The surface covered by this nanobody is a patch of β-strands and adjoining loops on translation initiation factor 1A from the TACK group of archaea, where exposed hydrophobic side chains lie among basic and polar ones. Every structure described here is computed, and the effect of each substitution is inferred from those models rather than measured.

Target sequence, which may be a single domain of the protein: MSKNEEGSSRELVLPGEGQLVGVVAQLLGFNRVKVKCADGKTRICRIPGKMIKKIWLREGDLVLVAPWDFQSDQKGDIIWRYDRNEIKILKSKGLLGVLA

Starting nanobody: EVQLVESGGGVVQPGGSLRLSCAASGSISNVGVMAWYRQAPGKQRELVALIFDDGPINSADSVKGRFTISRVNAKDTVYLQMNSLRPEDTALYYCYMFESRGRDEYDYWGQGTLVTVSS

Residues are numbered sequentially along each chain, not by an antibody scheme. In the starting model, the nanobody's CDR1 touches target I44, CDR2 spreads over target L28, F30 and R32 and reaches K75, and CDR3 lies along target K34, D39, G40, T42 and I44. Each mutant is made from the running best and compared with it, beginning with the starting design.

The N30G mutant is predicted to lose affinity for the target. Binder N30, in CDR1, only grazes target Q71 and Q74, yet with glycine the model cannot place the nanobody reliably. Such marginal contacts do not explain the loss, although glycine may loosen the loop.

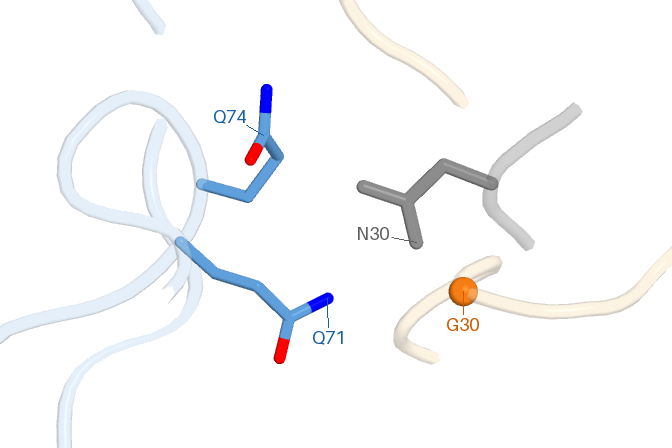
N30G overlaid on the earlier design's pose near target Q71 and Q74, with the old side chain gray, the new one orange and target residues blue. The close-ups each come from a single predicted structure, whose polar contacts are dashed; the text follows the consensus of the predictions, so the two can differ.

Where R103H is made, the binder's predicted affinity slips. R103, in CDR3, hydrogen bonds to the backbone of target D39 and rests against target G40. The histidine mutant has no dependable binding mode, perhaps because a flat, rigid ring settles poorly against this stretch of backbone.

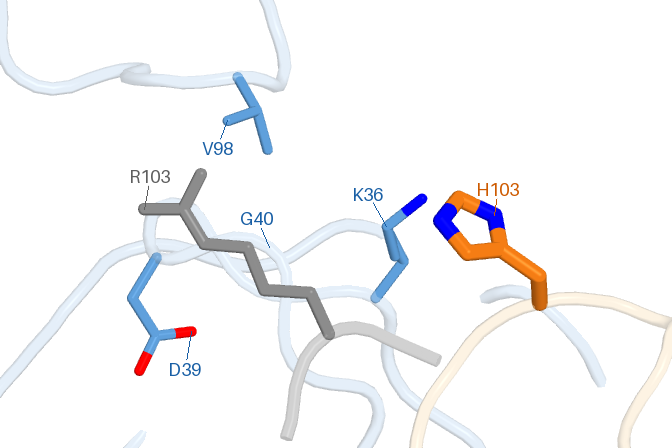
R103H overlaid on the earlier design's pose, with target K36, D39, G40 and V98.

Modelled binding strength for G32L is higher than for the running best. Binder G32, in CDR1, scarcely reaches target I44, whereas leucine packs against both I44 and target Q74. The added hydrophobic surface probably fills space that glycine leaves empty, outweighing the loss of packing between binder R103 and target G40. G32L is carried forward.

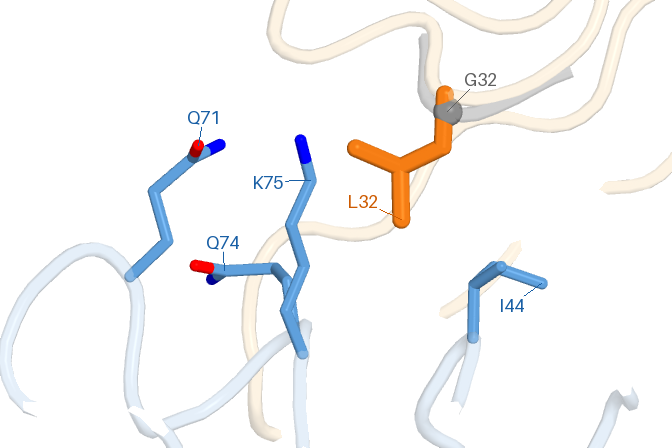
G32L beside target I44, Q71, Q74 and K75.

N58Y is predicted to destabilize the complex severely. Binder N58, in CDR2, hydrogen bonds to the backbone of target L28 and lies against target G29. With tyrosine, no convincing pose emerges. A small amide can sit close to the target's main chain, where a large aromatic ring may have no room.

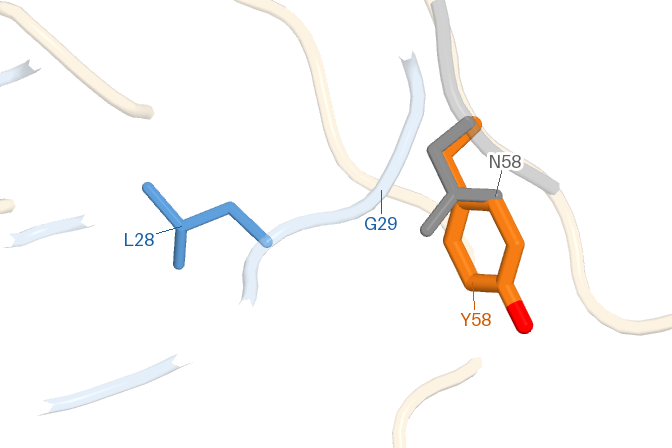
N58Y beside target L28 and G29.

The D53Q mutant is expected to gain affinity for the target. Binder D53, in CDR2, forms a salt bridge with target K75. Glutamine gives up the charge but hydrogen bonds to both K75 and target Q71, and binder R103 returns to target G40. The longer side chain, able to donate as well as accept hydrogen bonds, appears to suit this polar site. D53Q joins G32L in the running best.

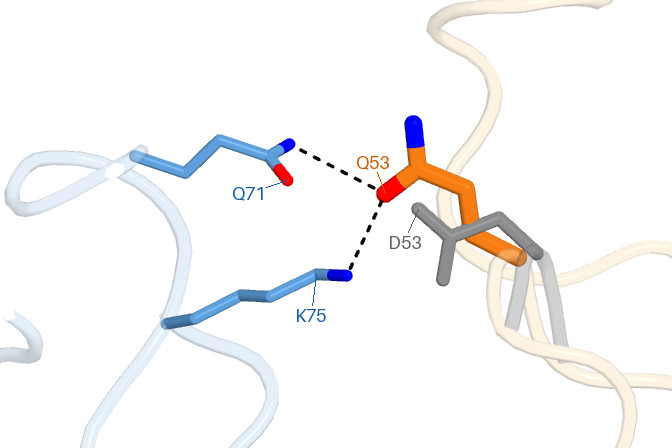
D53Q with target Q71 and K75.

With P56A, computed affinity falls. Binder P56, in CDR2, packs against target F30, and alanine does too, so the contacts alone do not account for the drop. Proline may offer the aromatic ring more surface, or help hold the loop in shape.

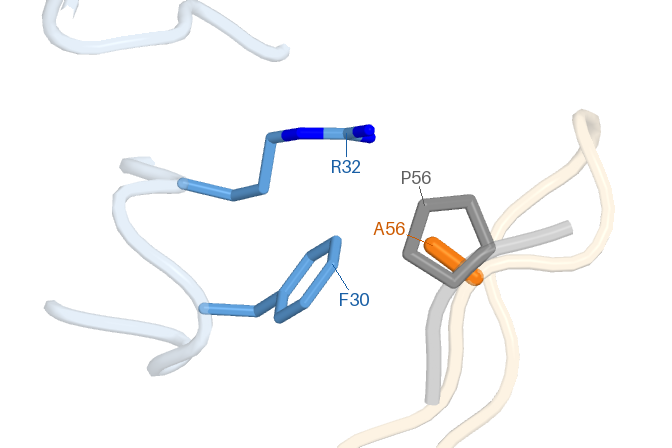
P56A near target F30 and R32.

Predicted binding for F98L is far weaker than for the running best. Binder F98, in CDR3, lies across target K34, T42 and I44, and the leucine mutant cannot be docked with confidence. Hydrophobicity alone seems insufficient here, as the broad phenyl ring probably spans these neighboring strands in a way that leucine cannot.

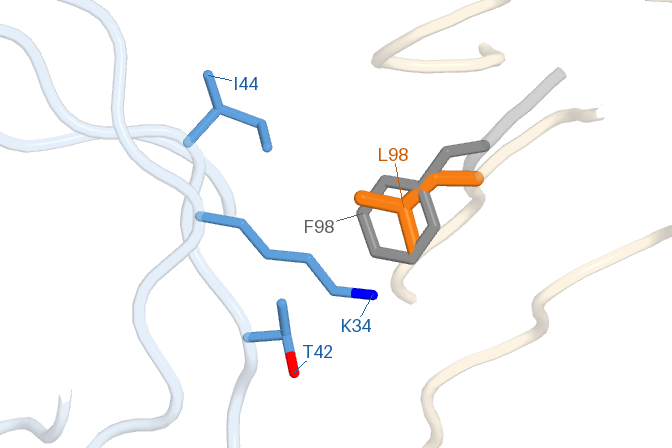
F98L with target K34, T42 and I44.

R103D greatly destabilizes the modelled complex. The hydrogen bond to the target D39 backbone and the packing on target G40 give way to glancing contact with target D39, G40 and K41. Aspartate has little nonpolar surface to lay against G40, and its negative charge may be unwelcome near D39.

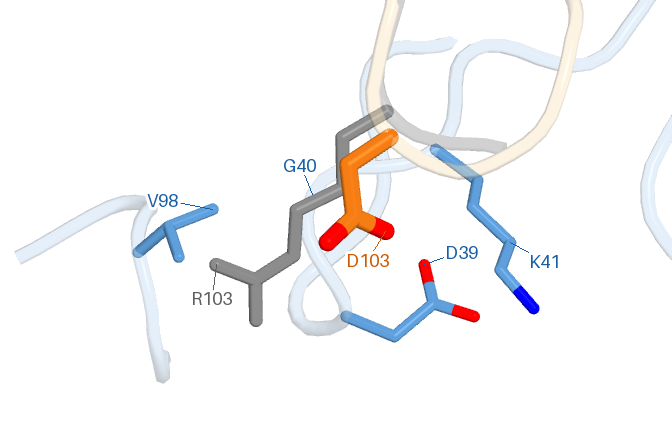
R103D near target D39, G40, K41 and V98.

The Y96H mutant is predicted to keep roughly the affinity of the running best. Binder Y96, at the base of CDR3, hydrogen bonds to target K34, while histidine makes no consistent contact with the target. That bond apparently adds little, possibly because binder D107 also engages the lysine. Without a clear gain, Y96 is retained.

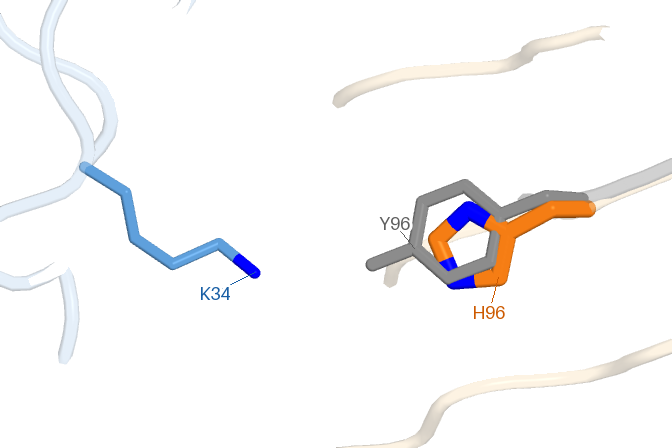
Y96H beside target K34.

Where Q53S is made, the binder's expected affinity declines. Serine preserves the hydrogen bond to target K75 but loses the one to target Q71. Aspartate also engages K75 without Q71 and also trails glutamine, which suggests that the reach to Q71 is what this position rewards.

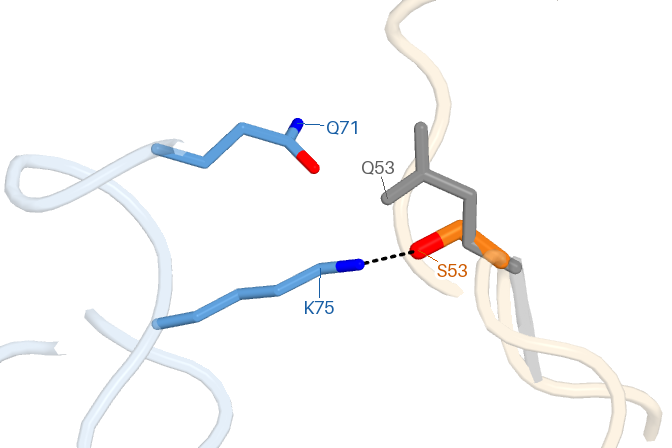
Q53S with target Q71 and K75.

Computed binding strength for R103V is about level with the running best. Valine stays packed against target G40 but forms no hydrogen bond to the target D39 backbone. Neither that bond nor the positive charge therefore seems essential, and a side chain that sits well on G40 may be enough. R103 stays in place.

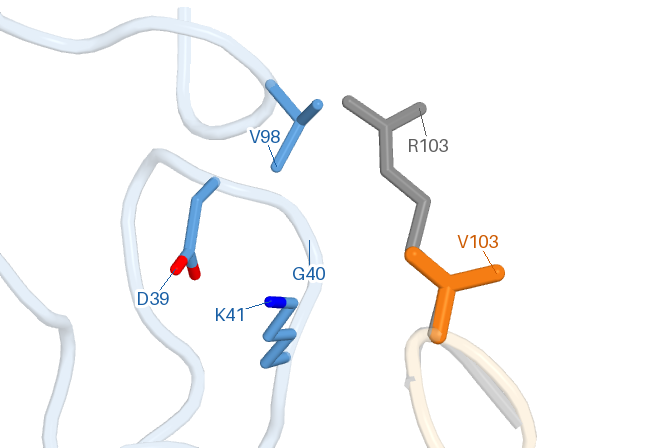
R103V near target D39, G40, K41 and V98.

P56G is predicted to destabilize the complex. Glycine loses the packing against target F30 and finds no stable contact to replace it. Since alanine keeps that contact and still falls short, proline's ring or its restraint on the backbone probably matters in this setting.

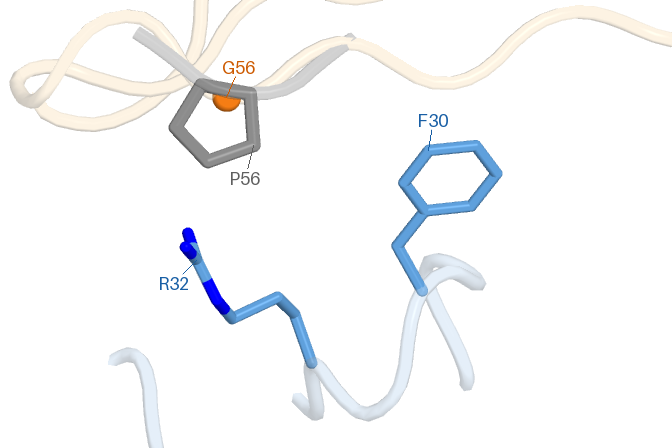
P56G near target F30 and R32.

The F52M mutant is expected to lose affinity for the target. Binder F52, in CDR2, packs against target L28, R32 and I44, and methionine keeps R32 and I44 but not L28. The surrounding interface also rearranges. Target F30 leaves binder P56 for binder L47 and L50, binder N58 loses its hydrogen bond to the target L28 backbone, and the salt bridge from binder D54 moves from target R32 to K75. The new contacts apparently fail to compensate, but no single change can be assigned the loss.

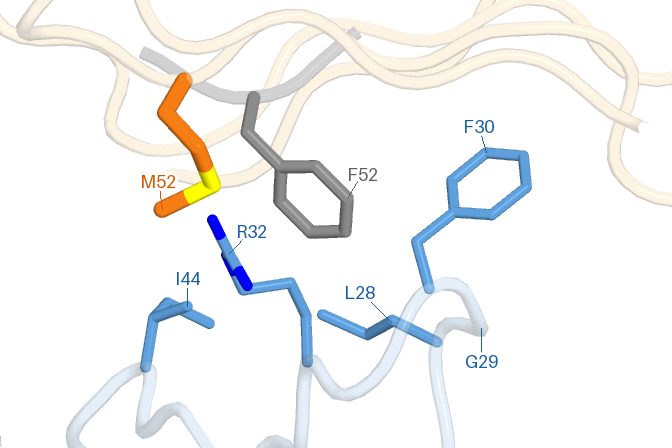
F52M with target L28, G29, F30, R32 and I44.

With S100N, modelled affinity drops. Binder S100, in CDR3, hydrogen bonds to the backbone of target T42, and asparagine makes the same bond. The contacts leave the result unexplained, though the larger amide may fit less comfortably so close to the strand.

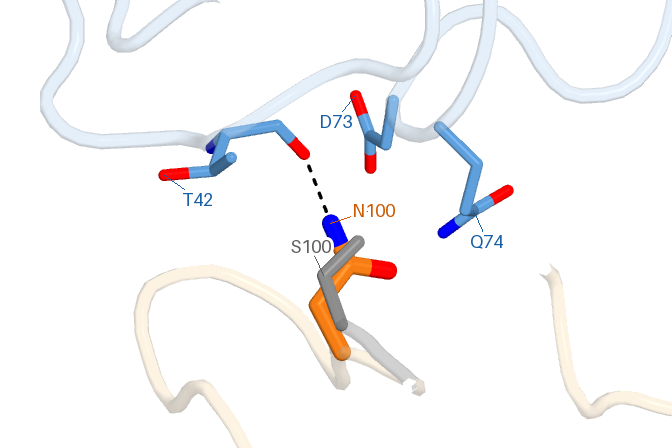
S100N near target T42, D73 and Q74.

Predicted binding strength for R103G is far below that of the running best. Glycine loses arginine's hold on target D39 and G40 and merely brushes G40 and K41. A new backbone hydrogen bond between binder S100 and target Q74 does not make up for this. Among the residues tried here, arginine and valine can pack on G40 and fare best, which points to that packing as the useful feature, though glycine may also make CDR3 too flexible.

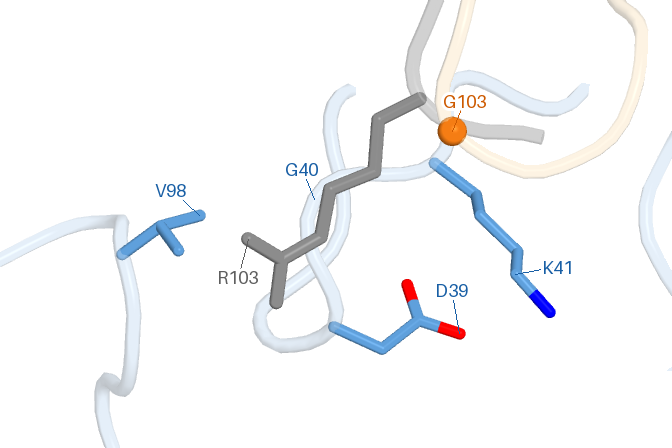
R103G near target D39, G40, K41 and V98.

F52P is predicted to stabilize the complex. Proline packs against target R32 alone, giving up phenylalanine's contacts with target L28 and I44. As with methionine, binder L47 and L50 take over target F30 from binder P56, and binder N58 loses its hydrogen bond to the L28 backbone. Here, however, binder D54 keeps its salt bridge to R32, and binder Q53 gains packing against target K75. These differences, perhaps helped by a stiffer CDR2, may be why proline improves the model where methionine does not. F52P is carried forward.

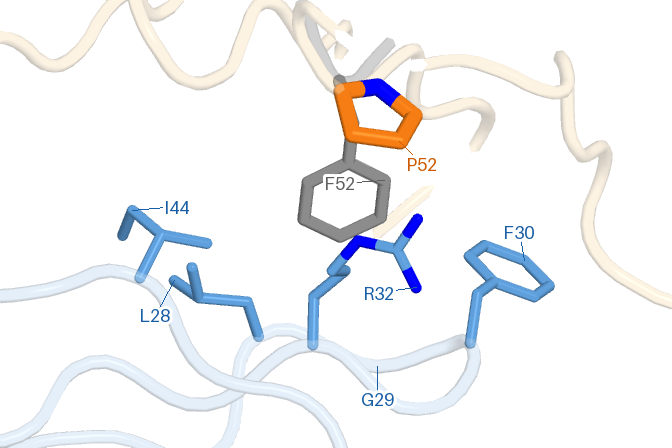
F52P with target L28, G29, F30, R32 and I44.

The L32W mutant is expected to lose much of its affinity for the target. Binder L32 fits against target I44 and Q74, but tryptophan leaves the model without a trustworthy pose. Taken with the gain from glycine to leucine, this suggests a space that holds a medium-sized aliphatic side chain and is overfilled by an indole.

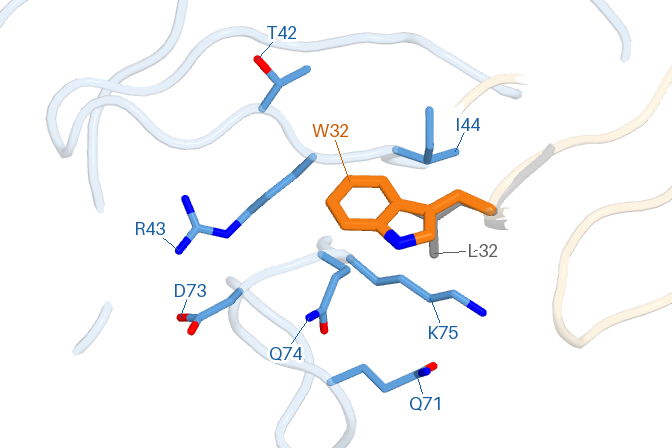
L32W among target T42, R43, I44, Q71, D73, Q74 and K75.

Where D107W is made, computed affinity falls steeply. Binder D107, in CDR3, forms a salt bridge with target K34, whereas tryptophan makes no lasting contact with the target. Set beside the tolerance of Y96H, this implies that the carboxylate is the more important polar partner of K34, although tryptophan's bulk could also contribute to the loss.

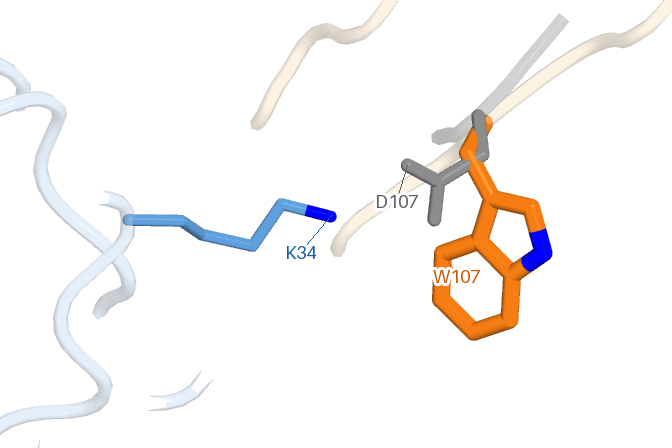
D107W beside target K34.

Modelled binding for D54L is much weaker than for the running best. By this stage binder D54, in CDR2, forms salt bridges with both target R32 and K75 and packs against target W68. The leucine mutant yields no reliable placement. Leucine is similar in shape but uncharged, so it probably leaves these basic side chains without a counterion at the interface.

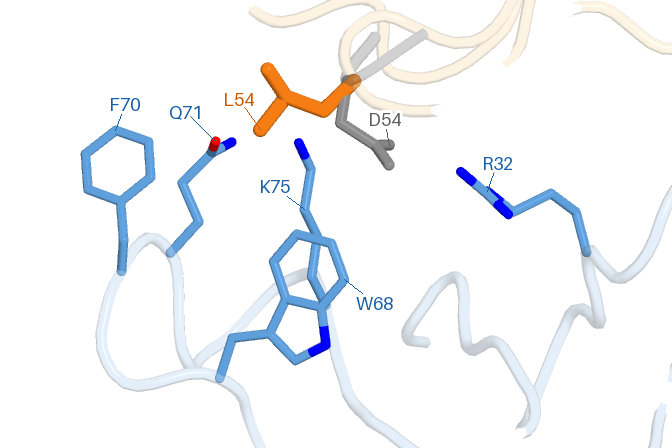
D54L overlaid on the earlier design's pose, with target R32, W68, F70, Q71 and K75.

The best design overall is G32L+F52P+D53Q. Its interface is modelled with confidence, and it is predicted to bind far more strongly than the starting nanobody.

Final nanobody: EVQLVESGGGVVQPGGSLRLSCAASGSISNVLVMAWYRQAPGKQRELVALIPQDGPINSADSVKGRFTISRVNAKDTVYLQMNSLRPEDTALYYCYMFESRGRDEYDYWGQGTLVTVSS

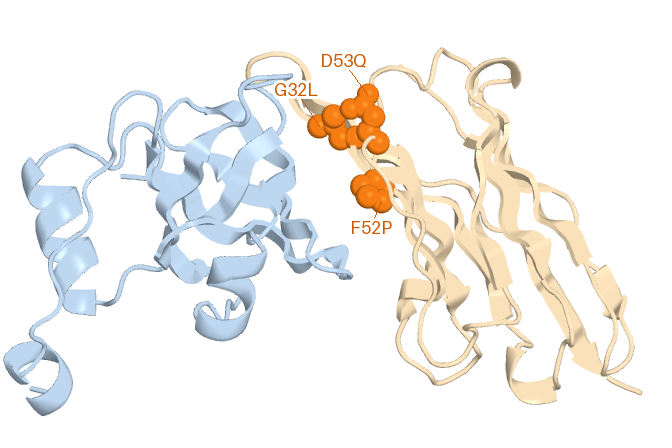
The final complex, with the target pale blue, the binder pale orange and the side chains that differ from the start shown as orange spheres.

Against this target, the predictions favor hydrophobic packing around I44, flanked by acidic partners for the basic residues. Binder position 98 does better with phenylalanine than leucine across target K34, T42 and I44, while position 32 suits leucine, between the extremes of glycine and tryptophan. Aspartates are favored at binder 54, facing target R32 and K75, and at binder 107, facing target K34. Position 53 prefers a neutral amide long enough to reach both target Q71 and K75. Proline is the best residue tried at binder 52, and in that arrangement binder L47, L50 and N58 cover target F30.

At the margins, binder 103 favors a side chain that packs on target G40, with arginine and valine about equal, and binder Y96 tolerates histidine. The models argue against enlarging binder N58 or S100, both of which start out bonded to the target's backbone, and against placing histidine or aspartate at 103. They also disfavor trading the salt-bridging aspartates for hydrophobic residues, shrinking binder P56 while it rests on target F30, and introducing glycine at binder positions 30, 56 or 103.